# Side-chain swaps in a nanobody modelled against a bacterial DNA methyltransferase

The starting design was a nanobody placed against a helix and neighboring loops of a bacterial methylated-DNA--[protein]-cysteine S-methyltransferase. All structures and outcomes below were computed, not measured, and real binding may differ.

Target sequence: MVPPASEYKNLTPFQRRVYETVLLIRPGEVRSYKWVAKKAGFPGAHRAVGQALKRNPYIGIVPCHRVIKNDGSLGGFAKGEGAKRKLLKREGVDVK

Starting nanobody: EVQLVESGGGLVEAGGSLRLSCVASGLPILILSMAWFRQVPGQEREFVSHISPDGSSTYYADSVKGRFTISRDNAKNAMYLQMNELKPDDTAVYYCAAGMPPIDLVDLASEYTFWGQGTQVTVSS

Backbone model:
């Protein structure tokens, strides 16, 4: 599932910072889109974070399922909300 | 907290060998490019070597090509630099770096986000 080296040269600086930031979220933890935007150096860009995570070329490696809405609700996920909830539950996280 | 920790530096005679290690904690390196840079006081960091996330692609500065070998062990979250035929000109602080540089900019320090504290390599004549 690791993309070839040539493919990741197509990442924007924003995407790189977002994916690097999301890699810091450990199993059993969740963070908001807003937290990711701020930590990546782009405070206020939480909607753009959501788009970058939808386009995540590192499915199964960059843990985009660990990023949820500020109010604790799930938000979107490439494989659907049910898959996101299942992945989080497997890590010991119950979300509403 | 993210830490990249270099080890294996030291004093060695010219012609000798050293093996540097970089172990990451708080940062899984599986999808990150890794690189070695070196710095002599008063100079900018100089690119030494780069290795792609899966280890399939490596690049070396001309000054070390044929003498240094970069490798990685993703299961151990670690990267290595085997340095053979060392010369006094290789004397520097060696830094481990991680990031997602574009393939044509892998030799630019500004394209790497995460850095270690460095390990001193001193090559005596």
């Amino acid at each position: 599932m690791v993309p070839p080296a040539s493919e990741y040269k197509n990442l924007t600086p924003f995407q790189r910072r977002v994916y690097e930031t999301v890699l810091l979220i450990r199993p059993g933890e969740v963070r908001s889109y807003k937290w990711v935007a701020k930590k990546a150096g782009f405070p206020g860009a939480h909607r753009a974070v959501g788009q970058a995570l939808k386009r995540n070329p590192y499915i199964g490696i960059v843990p985009c399922h660990r990023v949820i809405k500020n109010d604790g609700s799930l938000g979107g996920f490439a494989k659907g909300e049910g898959a996101k909830r299942k992945l989080l539950k497997r890590e010991g996280v119950d979300v509403k | 907290e993210v830490q990249l920790v270099e080890s294996g530096g030291g004093l060695v005679e010219a012609g000798g060998s050293l093996r540097l290690s970089c172990v990451a904690s708080g940062l899984p390196i599986l999808i990150l490019s890794m690189a070695w840079f070196r710095q002599v006081p008063g100079q900018e960091r100089e690119f030494v070597s780069h290795i792609s996330p899966d280890g399939s692609s490596t690049y070396y500065a001309d000054s070390v090509k044929g003498r240094f070998t970069i490798s990685r062990d993703n299961a151990k979250n670690a990267m290595y630099l085997q340095m053979n035929e060392l010369k006094p000109d290789d004397t520097a602080v060696y830094y481990c770096a991680a990031g997602m540089p574009p393939i044509d900019l892998v030799d630019l320090a500004s394209e790497y986000t995460f850095w270690g504290q460095g390990t001193q390599v001193t090559v005596s004549s």

Numbering runs sequentially along each chain, without an antibody scheme. The binder's CDR1 laid Leu30, Ile31 and Leu32 on a hydrophobic patch that included target Leu23, Tyr58 and Ile61. CDR2 reached the target's N-terminal loop at Tyr8, while CDR3 covered Lys9 of that loop and Arg16 and Glu20 of the helix. Each round was compared with the parent sequence, meaning the best design up to that point.

## The three binding loops

Round 1 made L27I at a CDR1 leucine that only grazed target Leu24. The swap was disfavored by the calculation, and no reliable pose emerged. So slight a contact does not explain this, although branching nearer the backbone may have disturbed the loop.

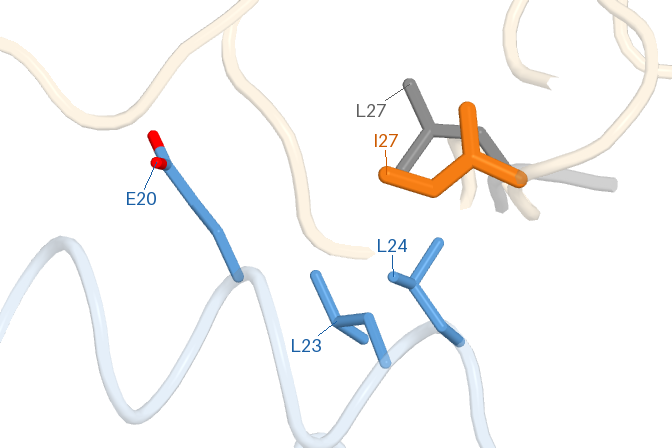
L27I near target Glu20, Leu23 and Leu24, with the old side chain gray, the new one orange and target residues blue, as in all close-ups. The close-ups each come from a single predicted structure, whose polar contacts are dashed; the discussion ignores those that don't recur across predictions.

In round 2, P53S replaced a CDR2 proline resting on target Tyr8. This was predicted to be advantageous and became the parent sequence. The pose shifted: Ser53 hydrogen-bonded to target Glu7 through both backbone and side chain, binder Ile31 and Ser33 gained backbone hydrogen bonds with target Tyr8, and binder Ile103 left target Lys9. Serine offers an amide hydrogen and a hydroxyl that proline lacks, which probably suited this polar loop.

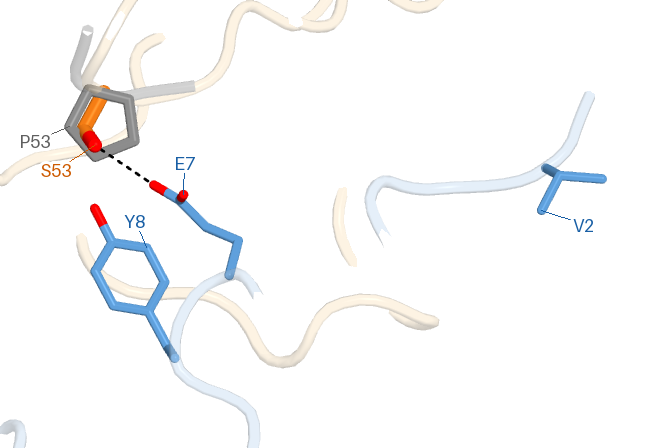
P53S with target Val2, Glu7 and Tyr8.

Round 3, V106I, enlarged a CDR3 residue with no stable target contact. The variant was predicted to bind more tightly and was carried forward. Ile106 also stayed off the target, but a backbone hydrogen bond appeared between binder Met100 and target Arg16, suggesting an indirect effect on loop shape.

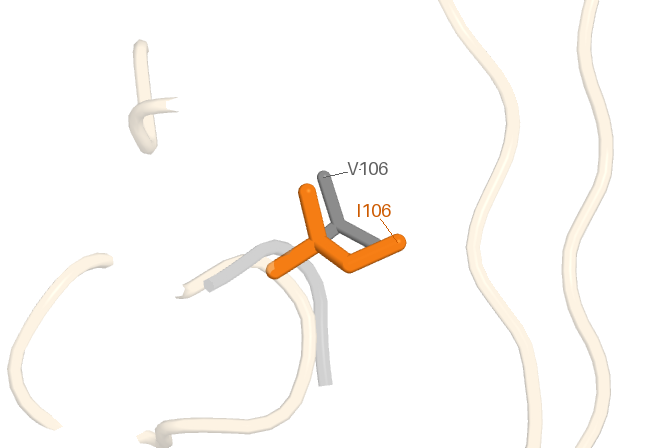
V106I, with no target residue close enough to be drawn.

## CDR1 and the hydrophobic patch

Binder Gly26, lightly touching target Leu23, Leu24 and Arg26, was changed by G26T in round 4. The swap was expected to reduce affinity and was dropped. Thr26 found no lasting partner, and binder Ile31 and Leu32 both came off target Leu23, perhaps because threonine restricted the backbone in this setting.

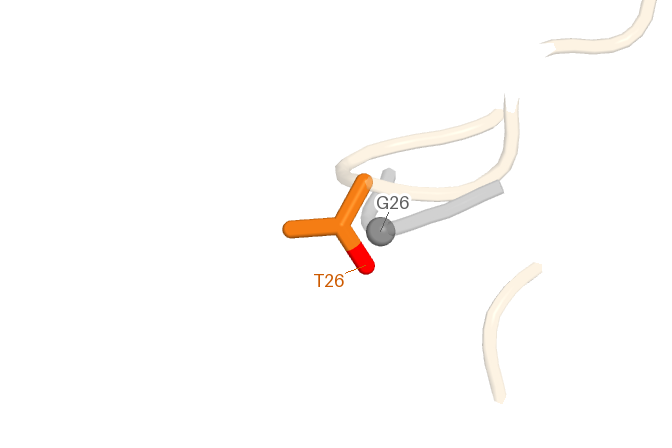
G26T, with the old binder laid onto the new pose and no target residue close enough to be drawn.

Round 5 introduced L32F where the binder's leucine lay against target Leu23. The model judged the variant far less likely to bind and could not place it with confidence. A rigid ring may have been too bulky for this spot.

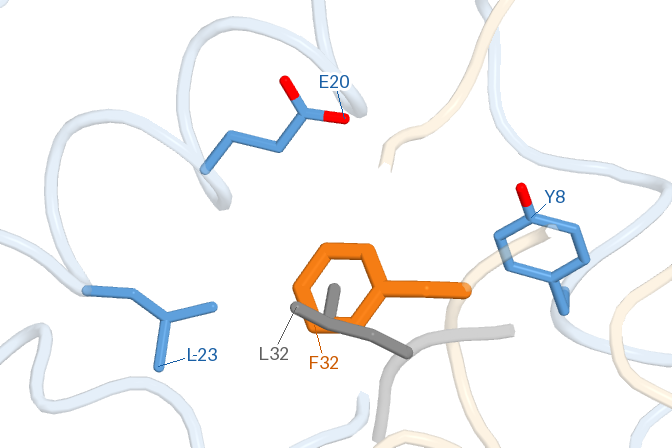
L32F with target Tyr8, Glu20 and Leu23.

Round 6 tested I31F. Binder Ile31 had nestled among target Leu23, Tyr58 and Ile61 while sharing a backbone hydrogen bond with Tyr8. The swap was predicted to be highly damaging, and no dependable pose remained. The patch seemed to require a particular shape as well as hydrophobicity.

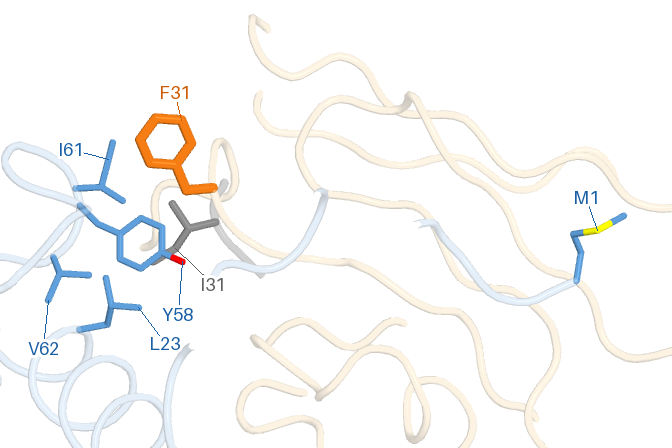
I31F with target Leu23, Tyr58, Ile61 and Val62.

## CDR3 and the flanking loops

Round 7 combined D54A+G99R+E111Q. Binder Asp54 had brushed target Glu7, Gly99 had brushed Tyr8 and Glu20, and Glu111 had formed a salt bridge with Arg16. The calculation disfavored the set. Ala54 and Gln111 made no stable contacts, and Arg99 lay against the like-charged target Arg16. As the pose moved, binder Met100 reached target Tyr19 and Tyr58 and binder Pro28 reached Ile61, but Leu30, Ile31 and Leu32 of CDR1 each lost a contact. Charge repulsion was a plausible cause, though no swap was isolated.

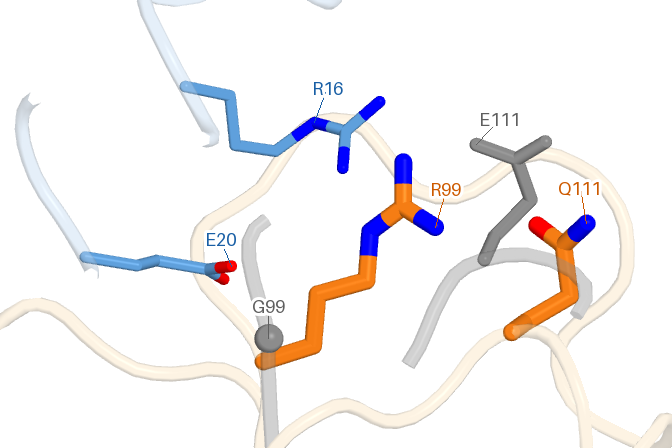
G99R and E111Q with target Arg16 and Glu20.

Round 8 applied G26T+P101V+P102L. Binder Gly26 still skirted target Leu23, Leu24 and Arg26, Pro101 skimmed Glu7 and Tyr8, and Pro102 rested on Arg16. Together the swaps were expected to enhance affinity, and all three entered the parent sequence.

Leu102 now spanned target Tyr8, Lys9 and Arg16, Thr26 leaned on target Arg26, and Val101 only grazed Tyr8. Binder Met100 added target Tyr19, and framework Gln3 replaced binder Val2 against target Leu24. Since G26T alone had been disfavored, the proline replacements may have supplied the gain or changed how threonine fitted, but their shares could not be separated.

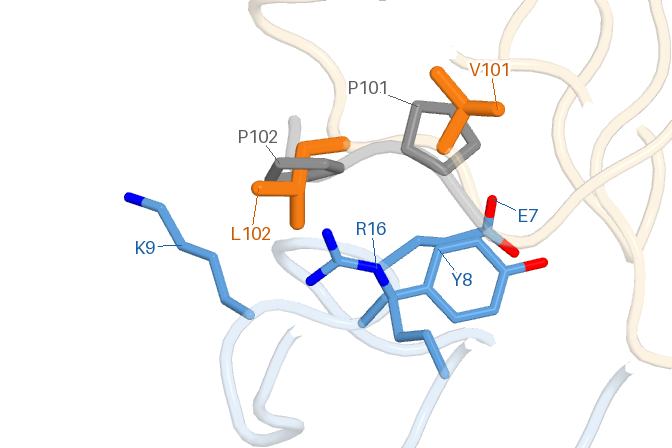
P102L and P101V with target Glu7, Tyr8, Lys9 and Arg16.

In round 9, S33Y altered a CDR1 serine joined to target Tyr8 by a backbone hydrogen bond. Much weaker binding was predicted. Tyr33 packed against Tyr8 instead, while binder Ile31 left target Leu23 and binder Ser53 lost its backbone bond with Glu7. The ring probably wedged the surfaces apart.

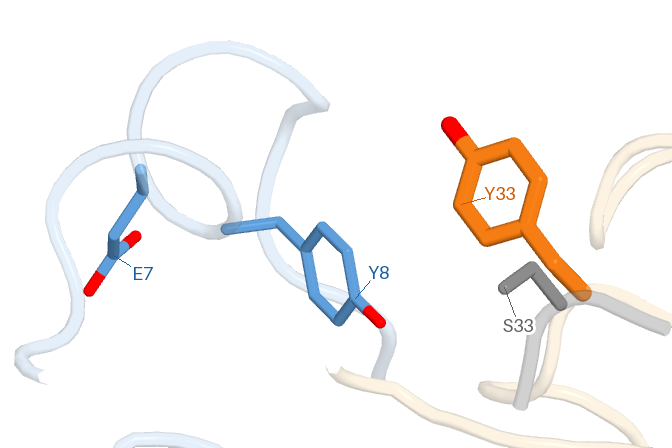
S33Y with target Glu7 and Tyr8.

Round 10, M100F, changed a CDR3 residue that contacted target Tyr8, Arg16, Tyr19, Glu20 and Tyr58, with backbone hydrogen bonds to Arg16 and Glu20. By the model, the variant was less likely to bind. Phe100 kept all these contacts and binder Pro28 gained target Ile61, so the contacts do not explain the result. Flexible methionine may simply have fitted better.

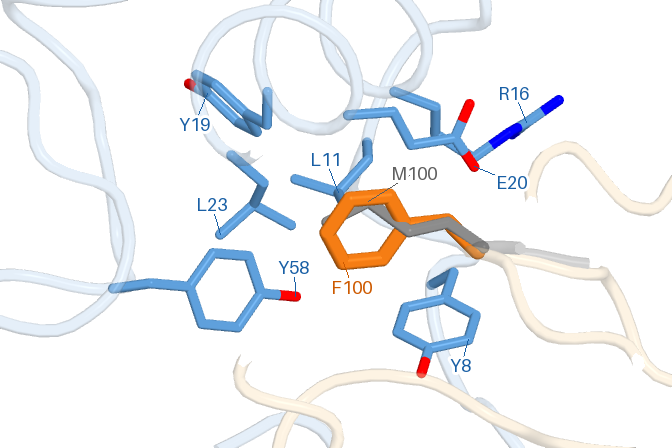
M100F with target Tyr8, Arg16, Tyr19, Glu20 and Tyr58.

## CDR1 and CDR2 around the N-terminal loop

I31F returned in round 11 on the updated parent sequence, where Ile31 still met target Tyr8, Leu23, Tyr58 and Ile61. It was strongly disfavored by the calculation and again gave no credible pose. The intervening swaps had apparently made no room for a ring.

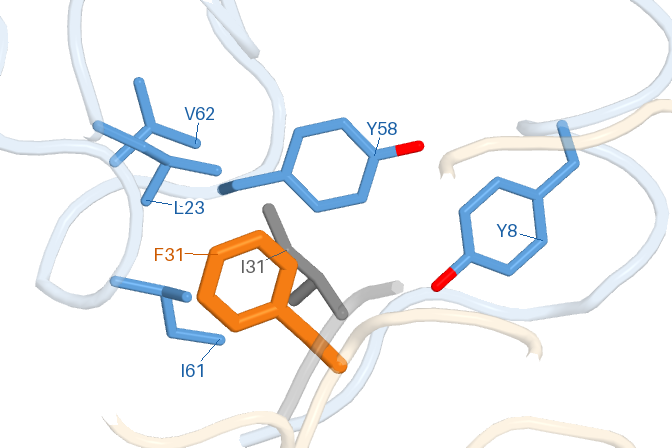
I31F with target Tyr8, Leu23, Tyr58 and Ile61.

Round 12 made S53L at the binder serine hydrogen-bonded to target Glu7. A large drop in affinity was expected. Leu53 kept the backbone bond and packed on target Tyr8, but could not make the side-chain bond. With proline also predicted to be inferior, the small hydroxyl side chain appeared to matter more than nonpolar contact.

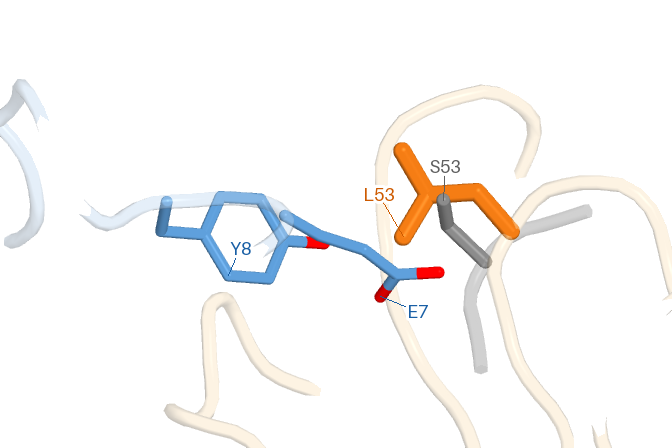
S53L with target Glu7 and Tyr8.

Round 13 brought L27N+S52H+F114I. Binder Leu27 and Ser52 had made glancing contact with target Leu23 and Glu7, respectively, and Phe114 had covered Glu20 and Leu24. The combination was predicted to be severely damaging, and its placement was uncertain. Lost aromatic packing, a polar residue in CDR1 or crowding in CDR2 could each have contributed.

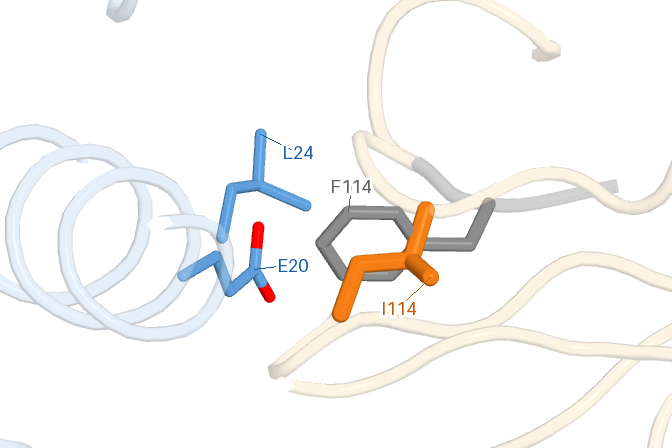
F114I with target Glu20 and Leu24.

In round 14, L27F+I31R+S52E changed the same two peripheral binder residues along with Ile31, which sat on target Leu23, Tyr58 and Ile61. This variant was far less likely to bind, by the model, and had no trustworthy pose. Arginine in a hydrophobic patch and glutamate near target Glu7 were both plausible liabilities, but neither was tested alone.

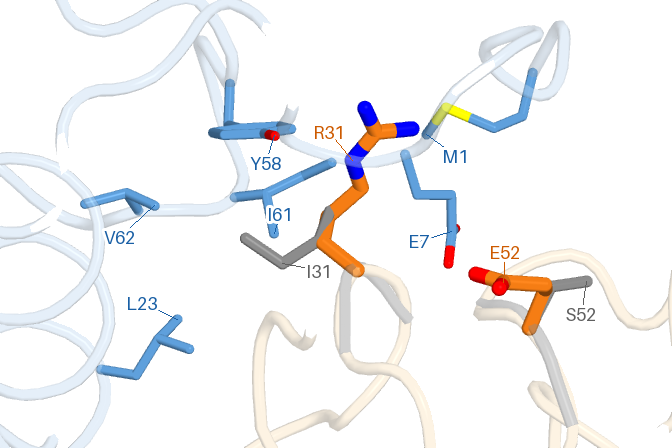
I31R and S52E, with the variant laid onto the earlier design's pose, near target Glu7, Leu23, Tyr58 and Ile61.

## The helix face and the interface rim

Round 15, L102W, replaced the binder leucine spanning target Tyr8, Lys9 and Arg16. The variant was predicted to bind more weakly. Trp102 packed on Tyr8 and hydrogen-bonded to its backbone, and binder Glu111 regained a salt bridge with Arg16. However, position 102 lost Lys9 and Arg16, suggesting that the large ring fitted poorly between loop and helix.

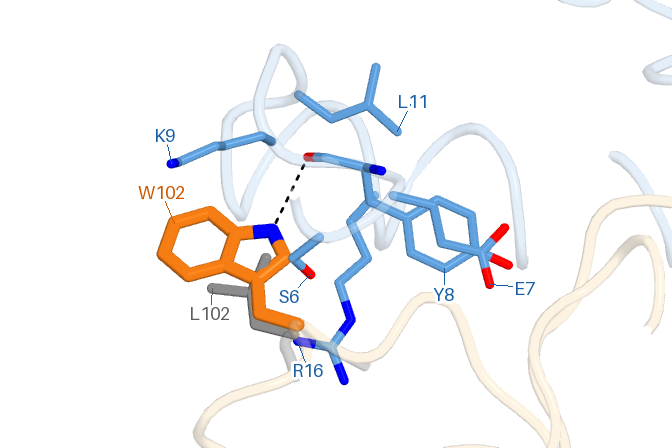
L102W with target Tyr8, Lys9 and Arg16.

Round 16 tried S57T at a CDR2 serine with no persistent target contact. The swap was predicted to be tolerated, with essentially no change, and was not kept. Thr57 likewise stayed clear of the target.

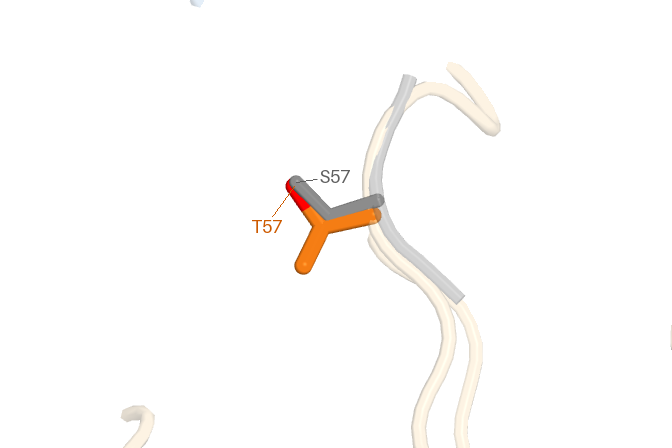
S57T, with no target residue close enough to be drawn.

With L102E, round 17 returned to the leucine lying on target Tyr8, Lys9 and Arg16. The swap was expected to reduce affinity. Glu102 retained that packing and added a salt bridge with Arg16 and a hydrogen bond to the Lys9 backbone, but binder Met100 lost its backbone bond with Arg16. That loss, or the cost of stripping water from a carboxylate, may have outweighed the gains.

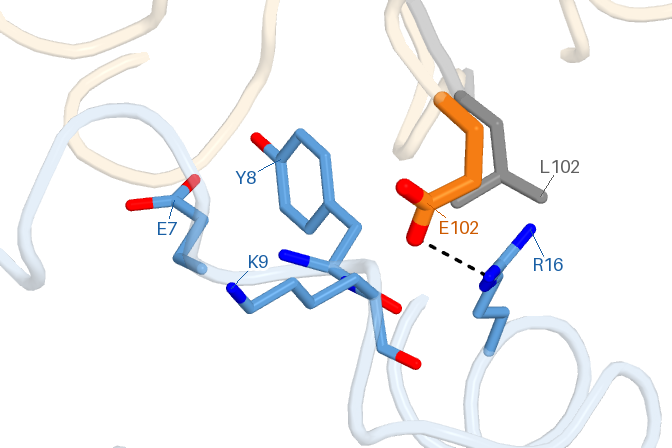
L102E with target Tyr8, Lys9 and Arg16.

In round 18, T113V removed the hydroxyl of a CDR3 threonine that both packed against and hydrogen-bonded to target Glu20. The calculation disfavored it. Val113 preserved only the packing, and binder Asp54 came near the like-charged target Glu7. Because the two side chains are similar in shape, the missing hydrogen bond was the likeliest cause.

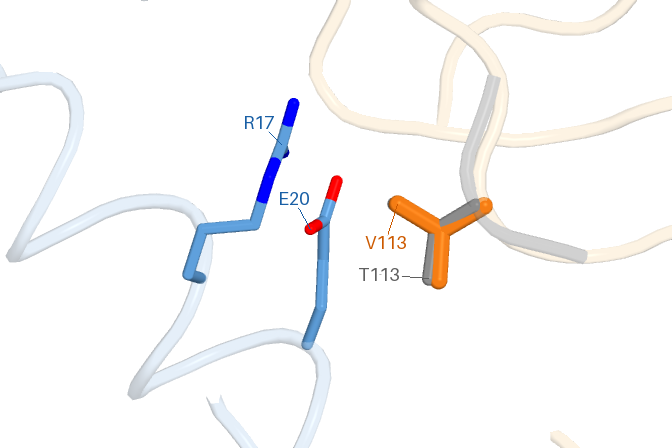
T113V with target Arg17 and Glu20.

Round 19 combined S33E+D54E+V101P. Binder Ser33 had shared a backbone hydrogen bond with target Tyr8, Asp54 had no regular partner, and Val101 had grazed Tyr8. Far weaker binding was predicted, with no convincing pose. A larger, acidic residue at position 33 may have disrupted the approach to the target loop, though the swaps could not be judged separately.

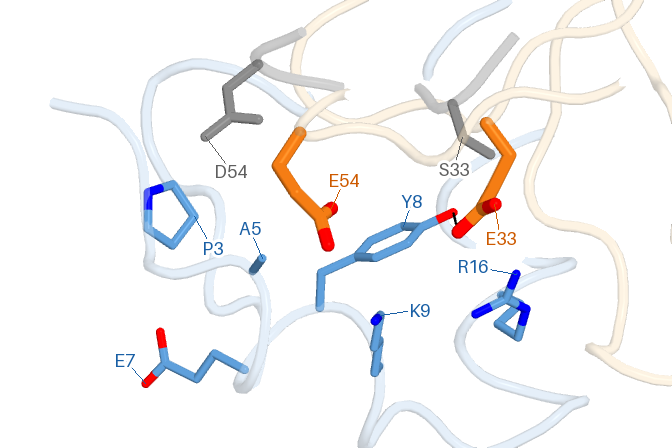
S33E and D54E with target Glu7, Tyr8, Lys9 and Arg16.

## The interface as a whole

The best design was the parent sequence from round 8, carrying G26T+P53S+P101V+P102L+V106I. It was predicted to bind far more tightly than the start, although its modelled interface was only moderately confident.

Final nanobody: EVQLVESGGGLVEAGGSLRLSCVASTLPILILSMAWFRQVPGQEREFVSHISSDGSSTYYADSVKGRFTISRDNAKNAMYLQMNELKPDDTAVYYCAAGMVLIDLIDLASEYTFWGQGTQVTVSS

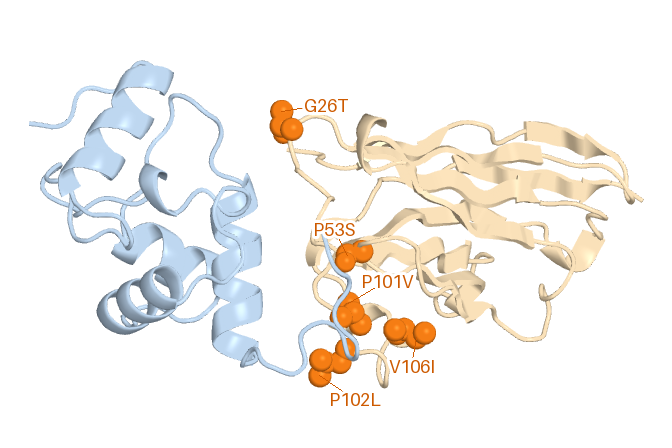
The final complex, with the target pale blue, the binder pale orange and side chains that differ from the start as orange spheres.

Against this target, the predictions favored aliphatic side chains at the core: binder Ile31 and Leu32 on the patch around target Leu23, Met100 between the helix and target Tyr8 and Tyr58, and Leu102 across Tyr8, Lys9 and Arg16. They favored small hydroxyl residues at the polar sites, with binder Ser53 at target Glu7, Ser33 beside Tyr8 and Thr113 at Glu20. Binder Phe114 also covered target Glu20 and Leu24, though it was never changed alone.

The calculations argued against aromatic rings at binder positions 31, 32, 33, 100 and 102, against removing the hydroxyls at 53 and 113, and against glutamate at 102 despite its salt bridge. Less conclusively, they discouraged replacing binder Leu27 or placing like charges near target Glu7 and Arg16. Close fit and an intact network of hydrogen bonds appeared to count for more than added bulk or charge.